User: The target is the ABC-type transport auxiliary lipoprotein component domain-containing protein from Verrucomicrobiota.

Target sequence: MPDLSFEKSKEPHPLPYRIKVRNSGVSAPFEGKSFVYRLPDDQWEKDFYNEWFAYPRDMITDSCISALIQTGNFISITSEDSLMEADYYLEGRLLESYLDRRNSNHLQSVLKIRWMLIDYQSPRKGNSSEENWARTYEEITSLQSNQVEDYVASTGTGLKKILHQLVMDLNQQISSKLQQ

Starting binder: GLSLDEVIKKVIKLIKKLIKKFEKKDSPHAKKIAKRLKEIKKRLEEILAMDKKFEKKRRKKFKKLMAQFKAYFGLKIDKEELKKIMKVVRKLKD

Predicted starting complex, target first:
Amino acid sequence: MPDLSFEKSKEPHPLPYRIKVRNSGVSAPFEGKSFVYRLPDDQWEKDFYNEWFAYPRDMITDSCISALIQTGNFISITSEDSLMEADYYLEGRLLESYLDRRNSNHLQSVLKIRWMLIDYQSPRKGNSSEENWARTYEEITSLQSNQVEDYVASTGTGLKKILHQLVMDLNQQISSKLQQ
Amino acid sequence: GLSLDEVIKKVIKLIKKLIKKFEKKDSPHAKKIAKRLKEIKKRLEEILAMDKKFEKKRRKKFKKLMAQFKAYFGLKIDKEELKKIMKVVRKLKD
């Protein structure tokens, strides 16, 4: 399996901004720990025997925090439970997390997450026409076999790819706001 | 190759070191990671305790657990520490 770990930024100084990652939202079909399968003819199934170790929404929240800490682009990364103040809030919403079994010869892990960046002081009186930024990320990763372990591994790969792009996008977005 | 019990015991030792590392950090995020590592350790101990007559089932549980470990913790722990743990997992004799 390729190594998708996050490298620390080579930028000389972290941006002087504190980011608090809020607990992620999740679309109702995916809020439990059960694996969700997409089947032919618009059918969906939950697996009663195989579950994620942690809630998928927690997985994306915690992994996002760890990715941001590891890259070191910002002076402070905290979770919602922290009492520390922040300049930006980052909130994810797990839209889809499922094993696509519509083609039994080509199984795929589907992961779709929306991330929103909220300037803590951006909503001022009558000036809410949006300092906020959001982007939806989707990764579809083919399984190497029909084994449960490969669905888990493929989903992990997809999440790493989404977070890699997210970190780059956040860096760009927050840097561009310094020009405003 | 190593037996399942030998691999599990080695993985538990490595996870214990990670737990201590994260417990020392002064952040809610690090405390949550440590708690999750303790949950993995507990599940590994449960597999060790299973009747060895069910070795095929024990191995399946172990493989599934370690796949989830890699997926969940691969984004949260140092790359070299993850590699060390997964290297031990690969020593499991078929």
């Amino acid at each position: 399996m390729p190594d998708l770990s996050f490298e620390k930024s080579k930028e000389p100084h972290p941006l002087p901004y504190r980011i608090k990652v809020r607990n992620s939202g999740v679309s109702a079909p995916f809020e439990g720990k059960s694996f969700v399968y997409r089947l032919p003819d618009d059918q969906w199934e939950k697996d009663f025997y195989n579950e994620w170790f942690a809630y998928p929404r927690d997985m994306i929240t915690d992994s996002c925090i760890s990715a941001l800490i590891q890259t070191g682009n910002f002076i402070s990364i905290t979770s919602e439970d922290s009492l520390m103040e922040a300049d930006y809030y980052l909130e994810g919403r797990l839209l889809e997390s499922y094993l696509d079994r519509r083609n039994s010869n080509h199984l795929q892990s589907v992961l779709k997450i929306r991330w929103m960046l909220i300037d803590y002081q951006s909503p001022r009186k009558g000036n809410s026409s949006e300092e906020n930024w959001a982007r939806t990320y989707e990764e579809i990763t083919s399984l190497q076999s029909n084994q449960v372990e490969d669905y888990v591994a493929s989903t992990g790969t997809g999440l790493k790819k989404i977070l890699h792009q997210l970190v780059m996008d956040l860096n760009q977005q927050i840097s561009s706001k310094l020009q405003q | 190759g190593l037996s399942l019990d030998e691999v599990i015991k080695k993985v538990i030792k490595l996870i214990k070191k990670l737990i201590k590392k994260f417990e020392k950090k002064d952040s809610p995020h690090a405390k949550k990671i440590a708690k999750r590592l303790k949950e993995i350790k507990k599940r590994l101990e449960e597999i060790l305790a299973m009747d060895k007559k069910f070795e095929k089932k024990r191995r399946k549980k172990f493989k599934k657990l370690m796949a989830q470990f890699k997926a969940y913790f691969g984004l949260k722990i140092d790359k070299e520490e993850l590699k060390k743990i997964m290297k031990v997992v690969r020593k499991l004799k078929d």

Reply: Every structure described here, and every gain, loss or lack of change in binding, is computed rather than measured.

User: With the starting binder as the template, what do P28->Y and K32->S in helix 2 do?

Reply: The predicted effect is neutral, so the template stays. Y28 keeps proline's contact with target D81 and also reaches S82. S32 replaces lysine's salt bridge to target D62 with a hydrogen bond. The changes may offset each other, or both may matter little.

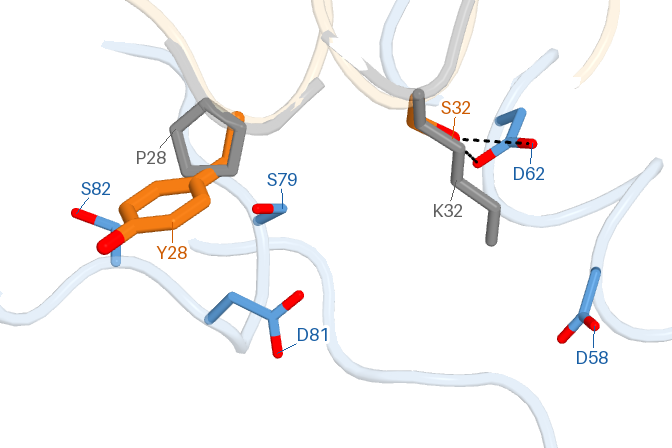
P28->Y and K32->S near target D62, D81 and S82, with old side chains gray, new ones orange and target residues blue. Each close-up shows one of several predicted models, with close polar atoms joined by dashes; some don't hold up in repeat predictions, and the text doesn't count them.

User: What about G74->V and L75->V in helix 3?

Reply: This pair is predicted to improve binding, and the variant becomes the template. V74 rests against target K160, which glycine only grazed. V75 gives up target L159 for S63, keeping F6, K160 and a backbone hydrogen bond to Q70. More nonpolar surface against the target lysine's long carbon chain may help, though neither substitution can be credited alone.

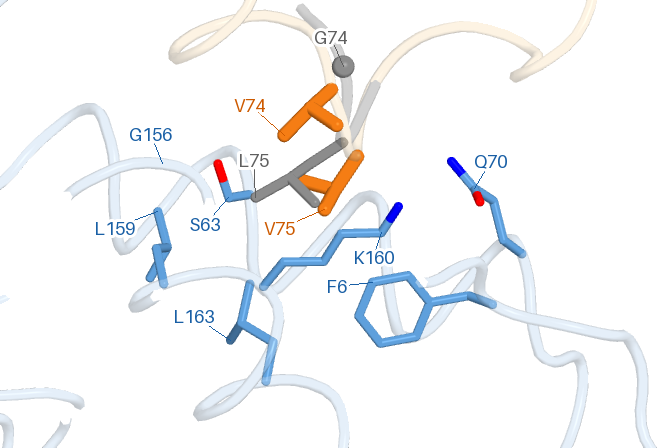
G74->V and L75->V with target F6, S63, Q70, L159 and K160.

User: And R43->K in helix 2 with Y72->F in helix 3?

Reply: The predicted effect is strongly negative, and both are dropped. Binder Y72 lies against target F53, A54 and M59 and hydrogen-bonds to D62. Phenylalanine, lacking the hydroxyl, loses that bond and sits against W52 and M59. K43 only brushes target F53, where arginine packed, and binder K32 loses its salt bridge to D62. Any of these losses could contribute.

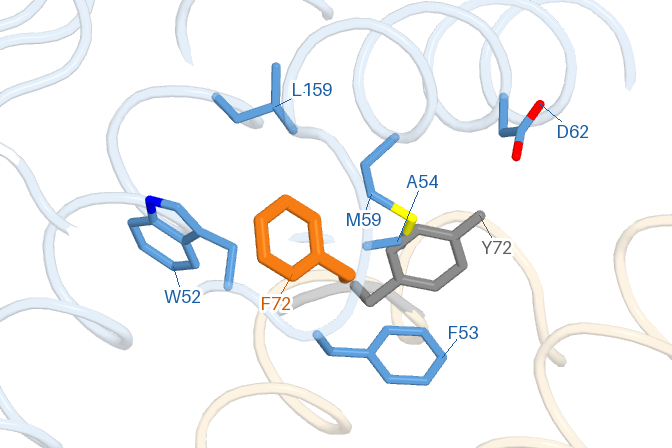
Y72->F among target W52, F53, A54, M59 and D62.

User: How does R36->I in helix 2 fare?

Reply: It is predicted to impair binding severely, so R36 stays. Both side chains touch target F53, but isoleucine cannot form arginine's salt bridge to target D58. That bridge may matter in this template, or a branched hydrophobic residue may suit this partly polar spot poorly.

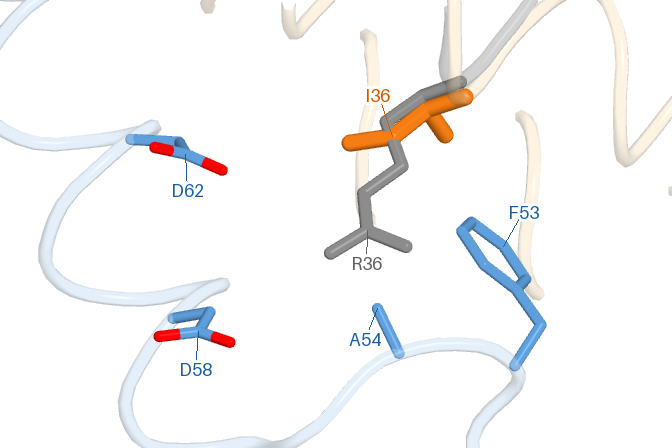
R36->I beside target F53, A54, D58 and D62.

User: What happens with K64->L and Q68->N in helix 3?

Reply: The predicted effect is positive, and both enter the template. Lysine hydrogen-bonded to target N50 and touched E149, whereas L64 nestles against F35 and N50. The shorter N68 preserves glutamine's hydrogen bonds to the target backbone at E51 and F53, and its packing with W52 and F53, but loses V152. Leucine meeting an aromatic ring is a plausible gain, although the substitutions are not tested separately.

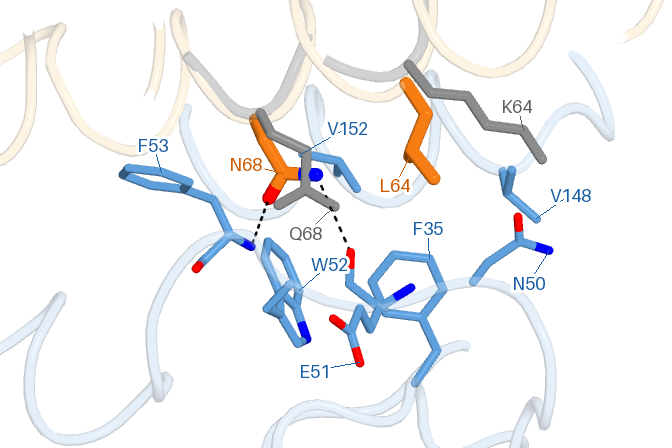
K64->L and Q68->N with target F35, N50, E51, W52 and F53.

User: What does Y72->K do by itself?

Reply: It is predicted to impair binding greatly, and the template keeps tyrosine. The variant cannot be placed reliably on the target, so its contacts are unknown. A flexible, charged chain presumably cannot replace the ring lying against target F53, A54 and M59, even with acidic D62 nearby.

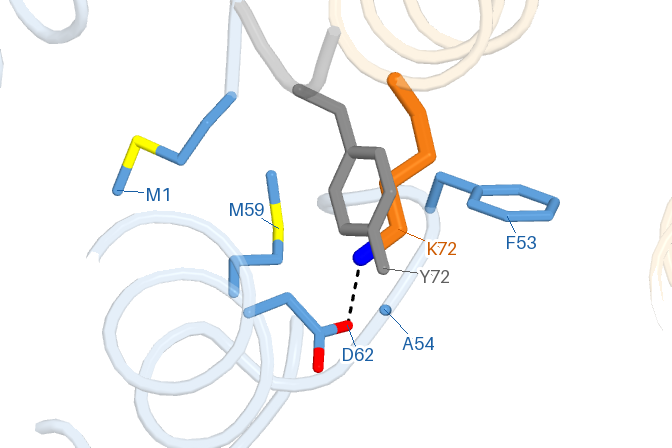
Y72->K with target F53, A54, M59 and D62.

User: How about Y72->I, together with K79->Y in helix 4?

Reply: Here the predicted effect is negative, so neither is kept. I72 still touches target F53 and M59 but loses A54 and the hydrogen bond to D62. Y79 keeps lysine's contact with target D3 and adds S5. Binder N68 also loses its bond to the target E51 backbone. Isoleucine may fill tyrosine's place only partly, though Y79 could share the blame.

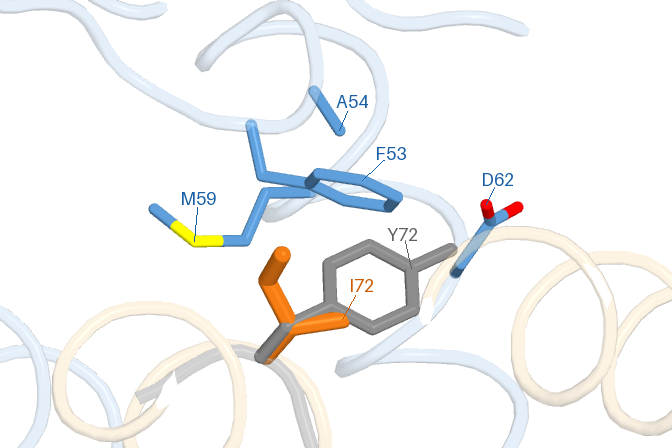
Y72->I beside target F53, A54, M59 and D62.

User: And A67->L in helix 3?

Reply: The predicted effect is sharply negative, and alanine remains. Both residues touch target E149 and V152, so the contacts alone do not explain it. Probably the binder helix lies too close to the target here to accommodate leucine.

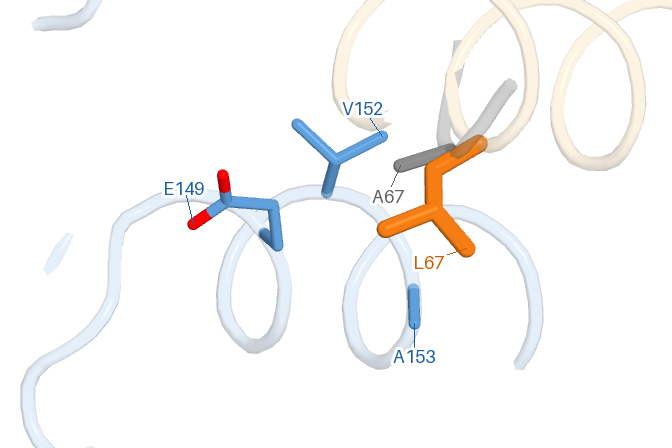
A67->L facing target E149, V152 and A153.

User: What comes of I33->W in helix 2 with F73->V in helix 3?

Reply: Together they are predicted to impair binding heavily and are discarded. Binder I33 only grazes target S66, and tryptophan merely skims D62 and S66. V73 loses phenylalanine's faint touch on target F53. Elsewhere, binder R36 comes away from F53, and N68 loses its bond to the target E51 backbone. With so little direct contact, these positions may instead support the binder's own packing.

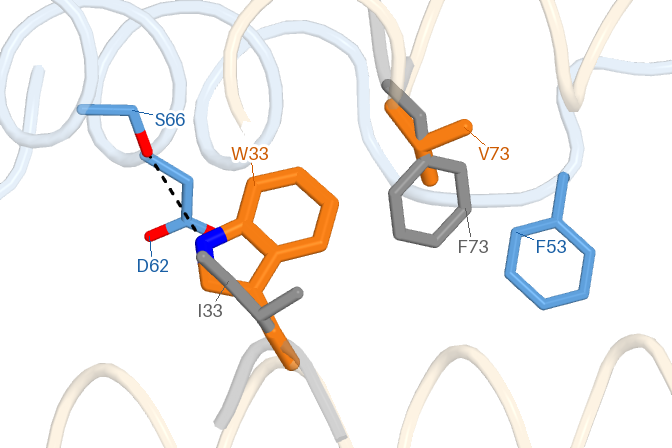
I33->W and F73->V near target F53, D62 and S66.

User: What about K70->Y in helix 3?

Reply: This substitution is predicted to improve binding and joins the template. Lysine had no stable contact with the target, while Y70 lies against target A153 and hydrogen-bonds to T157. Binder N68 and A71 also regain target V152. Tyrosine seems to suit this helical surface, with a ring to cover the small alanine and a hydroxyl for the threonine.

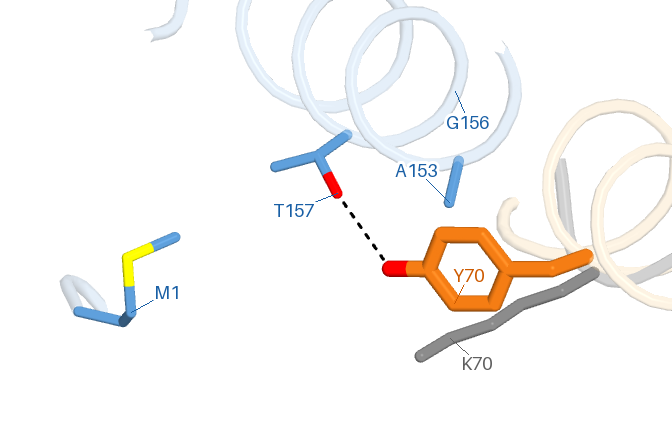
K70->Y with target A153, G156 and T157.

User: How do R43->A in helix 2 and K63->R in helix 3 compare with that template?

Reply: Predicted binding is essentially unchanged, and the template stands. A43 loses arginine's contact with target F53 but removes a positive charge near target K33. R63 keeps lysine's contact with target E149 and adds a salt bridge to it. The gains and the loss may balance.

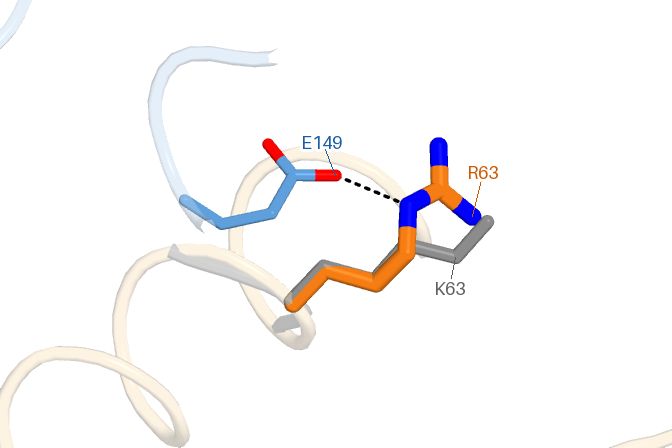
K63->R beside target E149.

User: What if the charge is reversed with R36->E?

Reply: The predicted effect is neutral, so R36 is retained. Glutamate loses target F53 and sits near the like-charged D62. Meanwhile, binder Y72 shifts its hydrogen bond from target D62 to the A54 backbone and gains W52, which may compensate. In this template R36 no longer bridges to target D58, so there may be less to lose than with R36->I.

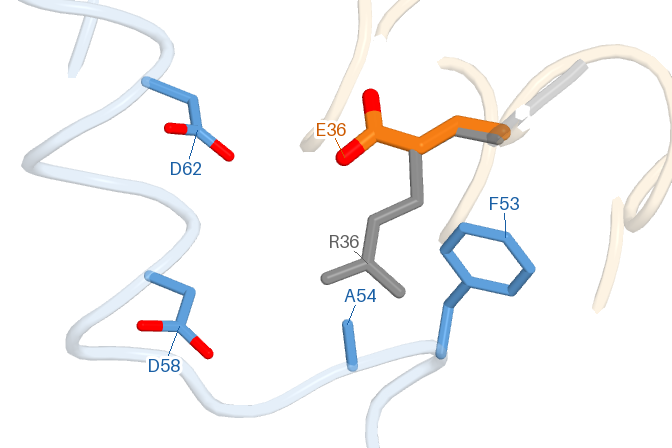
R36->E near target F53, A54, D58 and D62.

User: And A67->F with Y72->M?

Reply: The pair is predicted to impair binding severely and is not carried forward. No dependable bound arrangement emerges, so the new contacts are unknown. Phenylalanine may crowd target E149 and V152, where alanine fits, while methionine offers neither tyrosine's ring nor its hydroxyl. Both readings agree with the earlier variants.

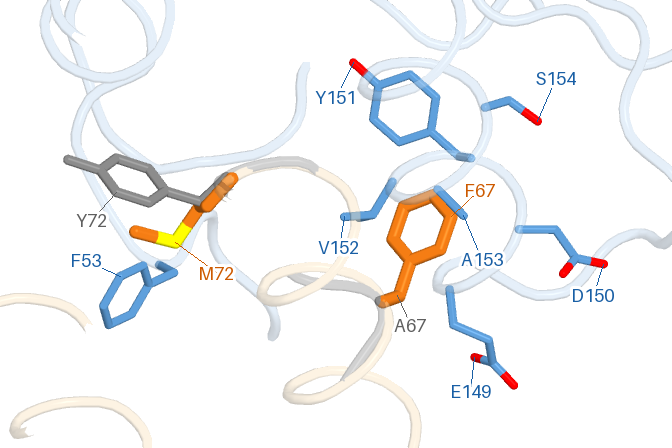
A67->F and Y72->M laid onto the template's pose, with target F53, E149, V152 and A153.

User: What do R36->K and I40->V in helix 2 do?

Reply: They leave predicted binding about the same, and the template is unchanged. Both positions touch target F53 before and after. Lysine keeps the positive charge and valine the branched hydrophobic character, which appears sufficient.

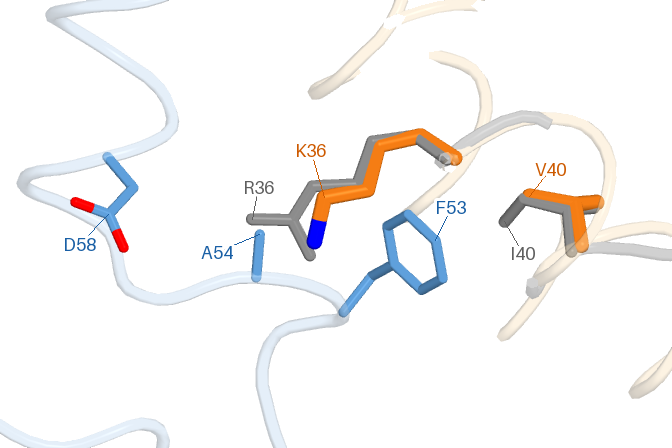
R36->K and I40->V with target F53, A54 and D58.

User: What about A71->Q and K76->D in helix 3?

Reply: Their predicted effect is strongly negative, so neither is adopted. Q71 keeps alanine's contact with target V152 and extends to G156, while binder Y70 loses target A153. K76 lay along target D62, S63 and S66, hydrogen-bonding to S63, but aspartate only bonds to S66. Crowding at position 71 or a negative charge near target D62 could be responsible.

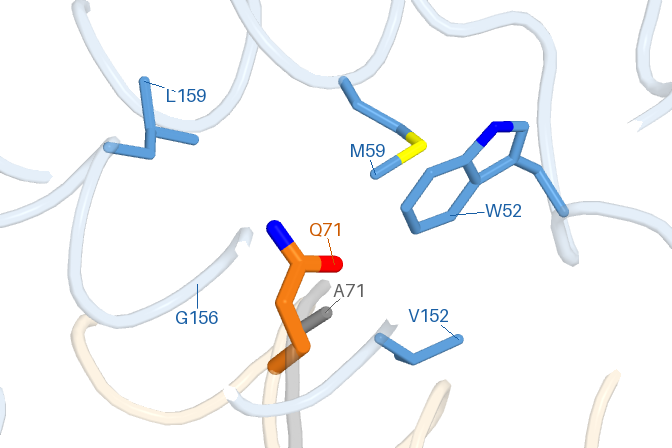
A71->Q among target W52, M59, V152, G156 and L159.

User: Which design is best overall, and what does this target want from a binder?

Reply: The best design carries K64->L, Q68->N, K70->Y, G74->V and L75->V, which together are predicted to improve binding greatly over the start, with a confidently modelled interface.

Final binder: GLSLDEVIKKVIKLIKKLIKKFEKKDSPHAKKIAKRLKEIKKRLEEILAMDKKFEKKRRKKFKLLMANFYAYFVVKIDKEELKKIMKVVRKLKD

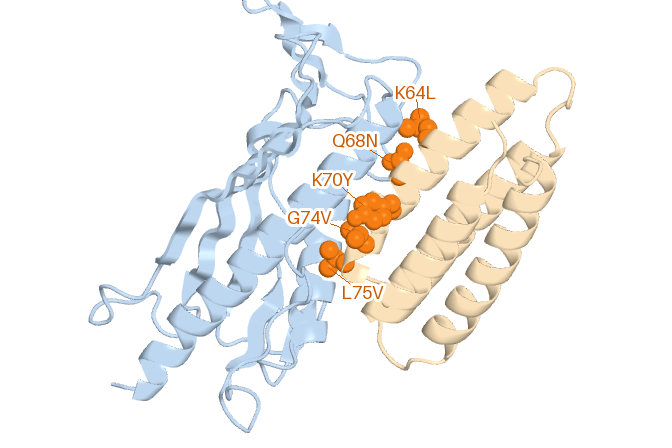
The final complex, with the target pale blue, the binder pale orange and side chains that differ from the start as orange spheres.

The predictions favor an interface carried by binder helix 3. They favor tyrosine at 72, against target F53, A54 and M59, and at 70, against target A153 and T157. Every variant replacing Y72 fares worse, though only lysine is tested alone. Favored as pairs are L64 by target F35 with N68 bonding to the target backbone, and valines at 74 and 75 by target K160. Binder position 67 appears to need a small side chain. Keeping 71 small and 76 positive also looks preferable, although those two change only together.

Binder helix 2 borders target F53 and D62 and tolerates several substitutions at 28, 32, 36, 40 and 43, none with a predicted gain. The predictions argue against isoleucine at 36, bulk at 67, losing tyrosine at 72, and combining I33->W with F73->V.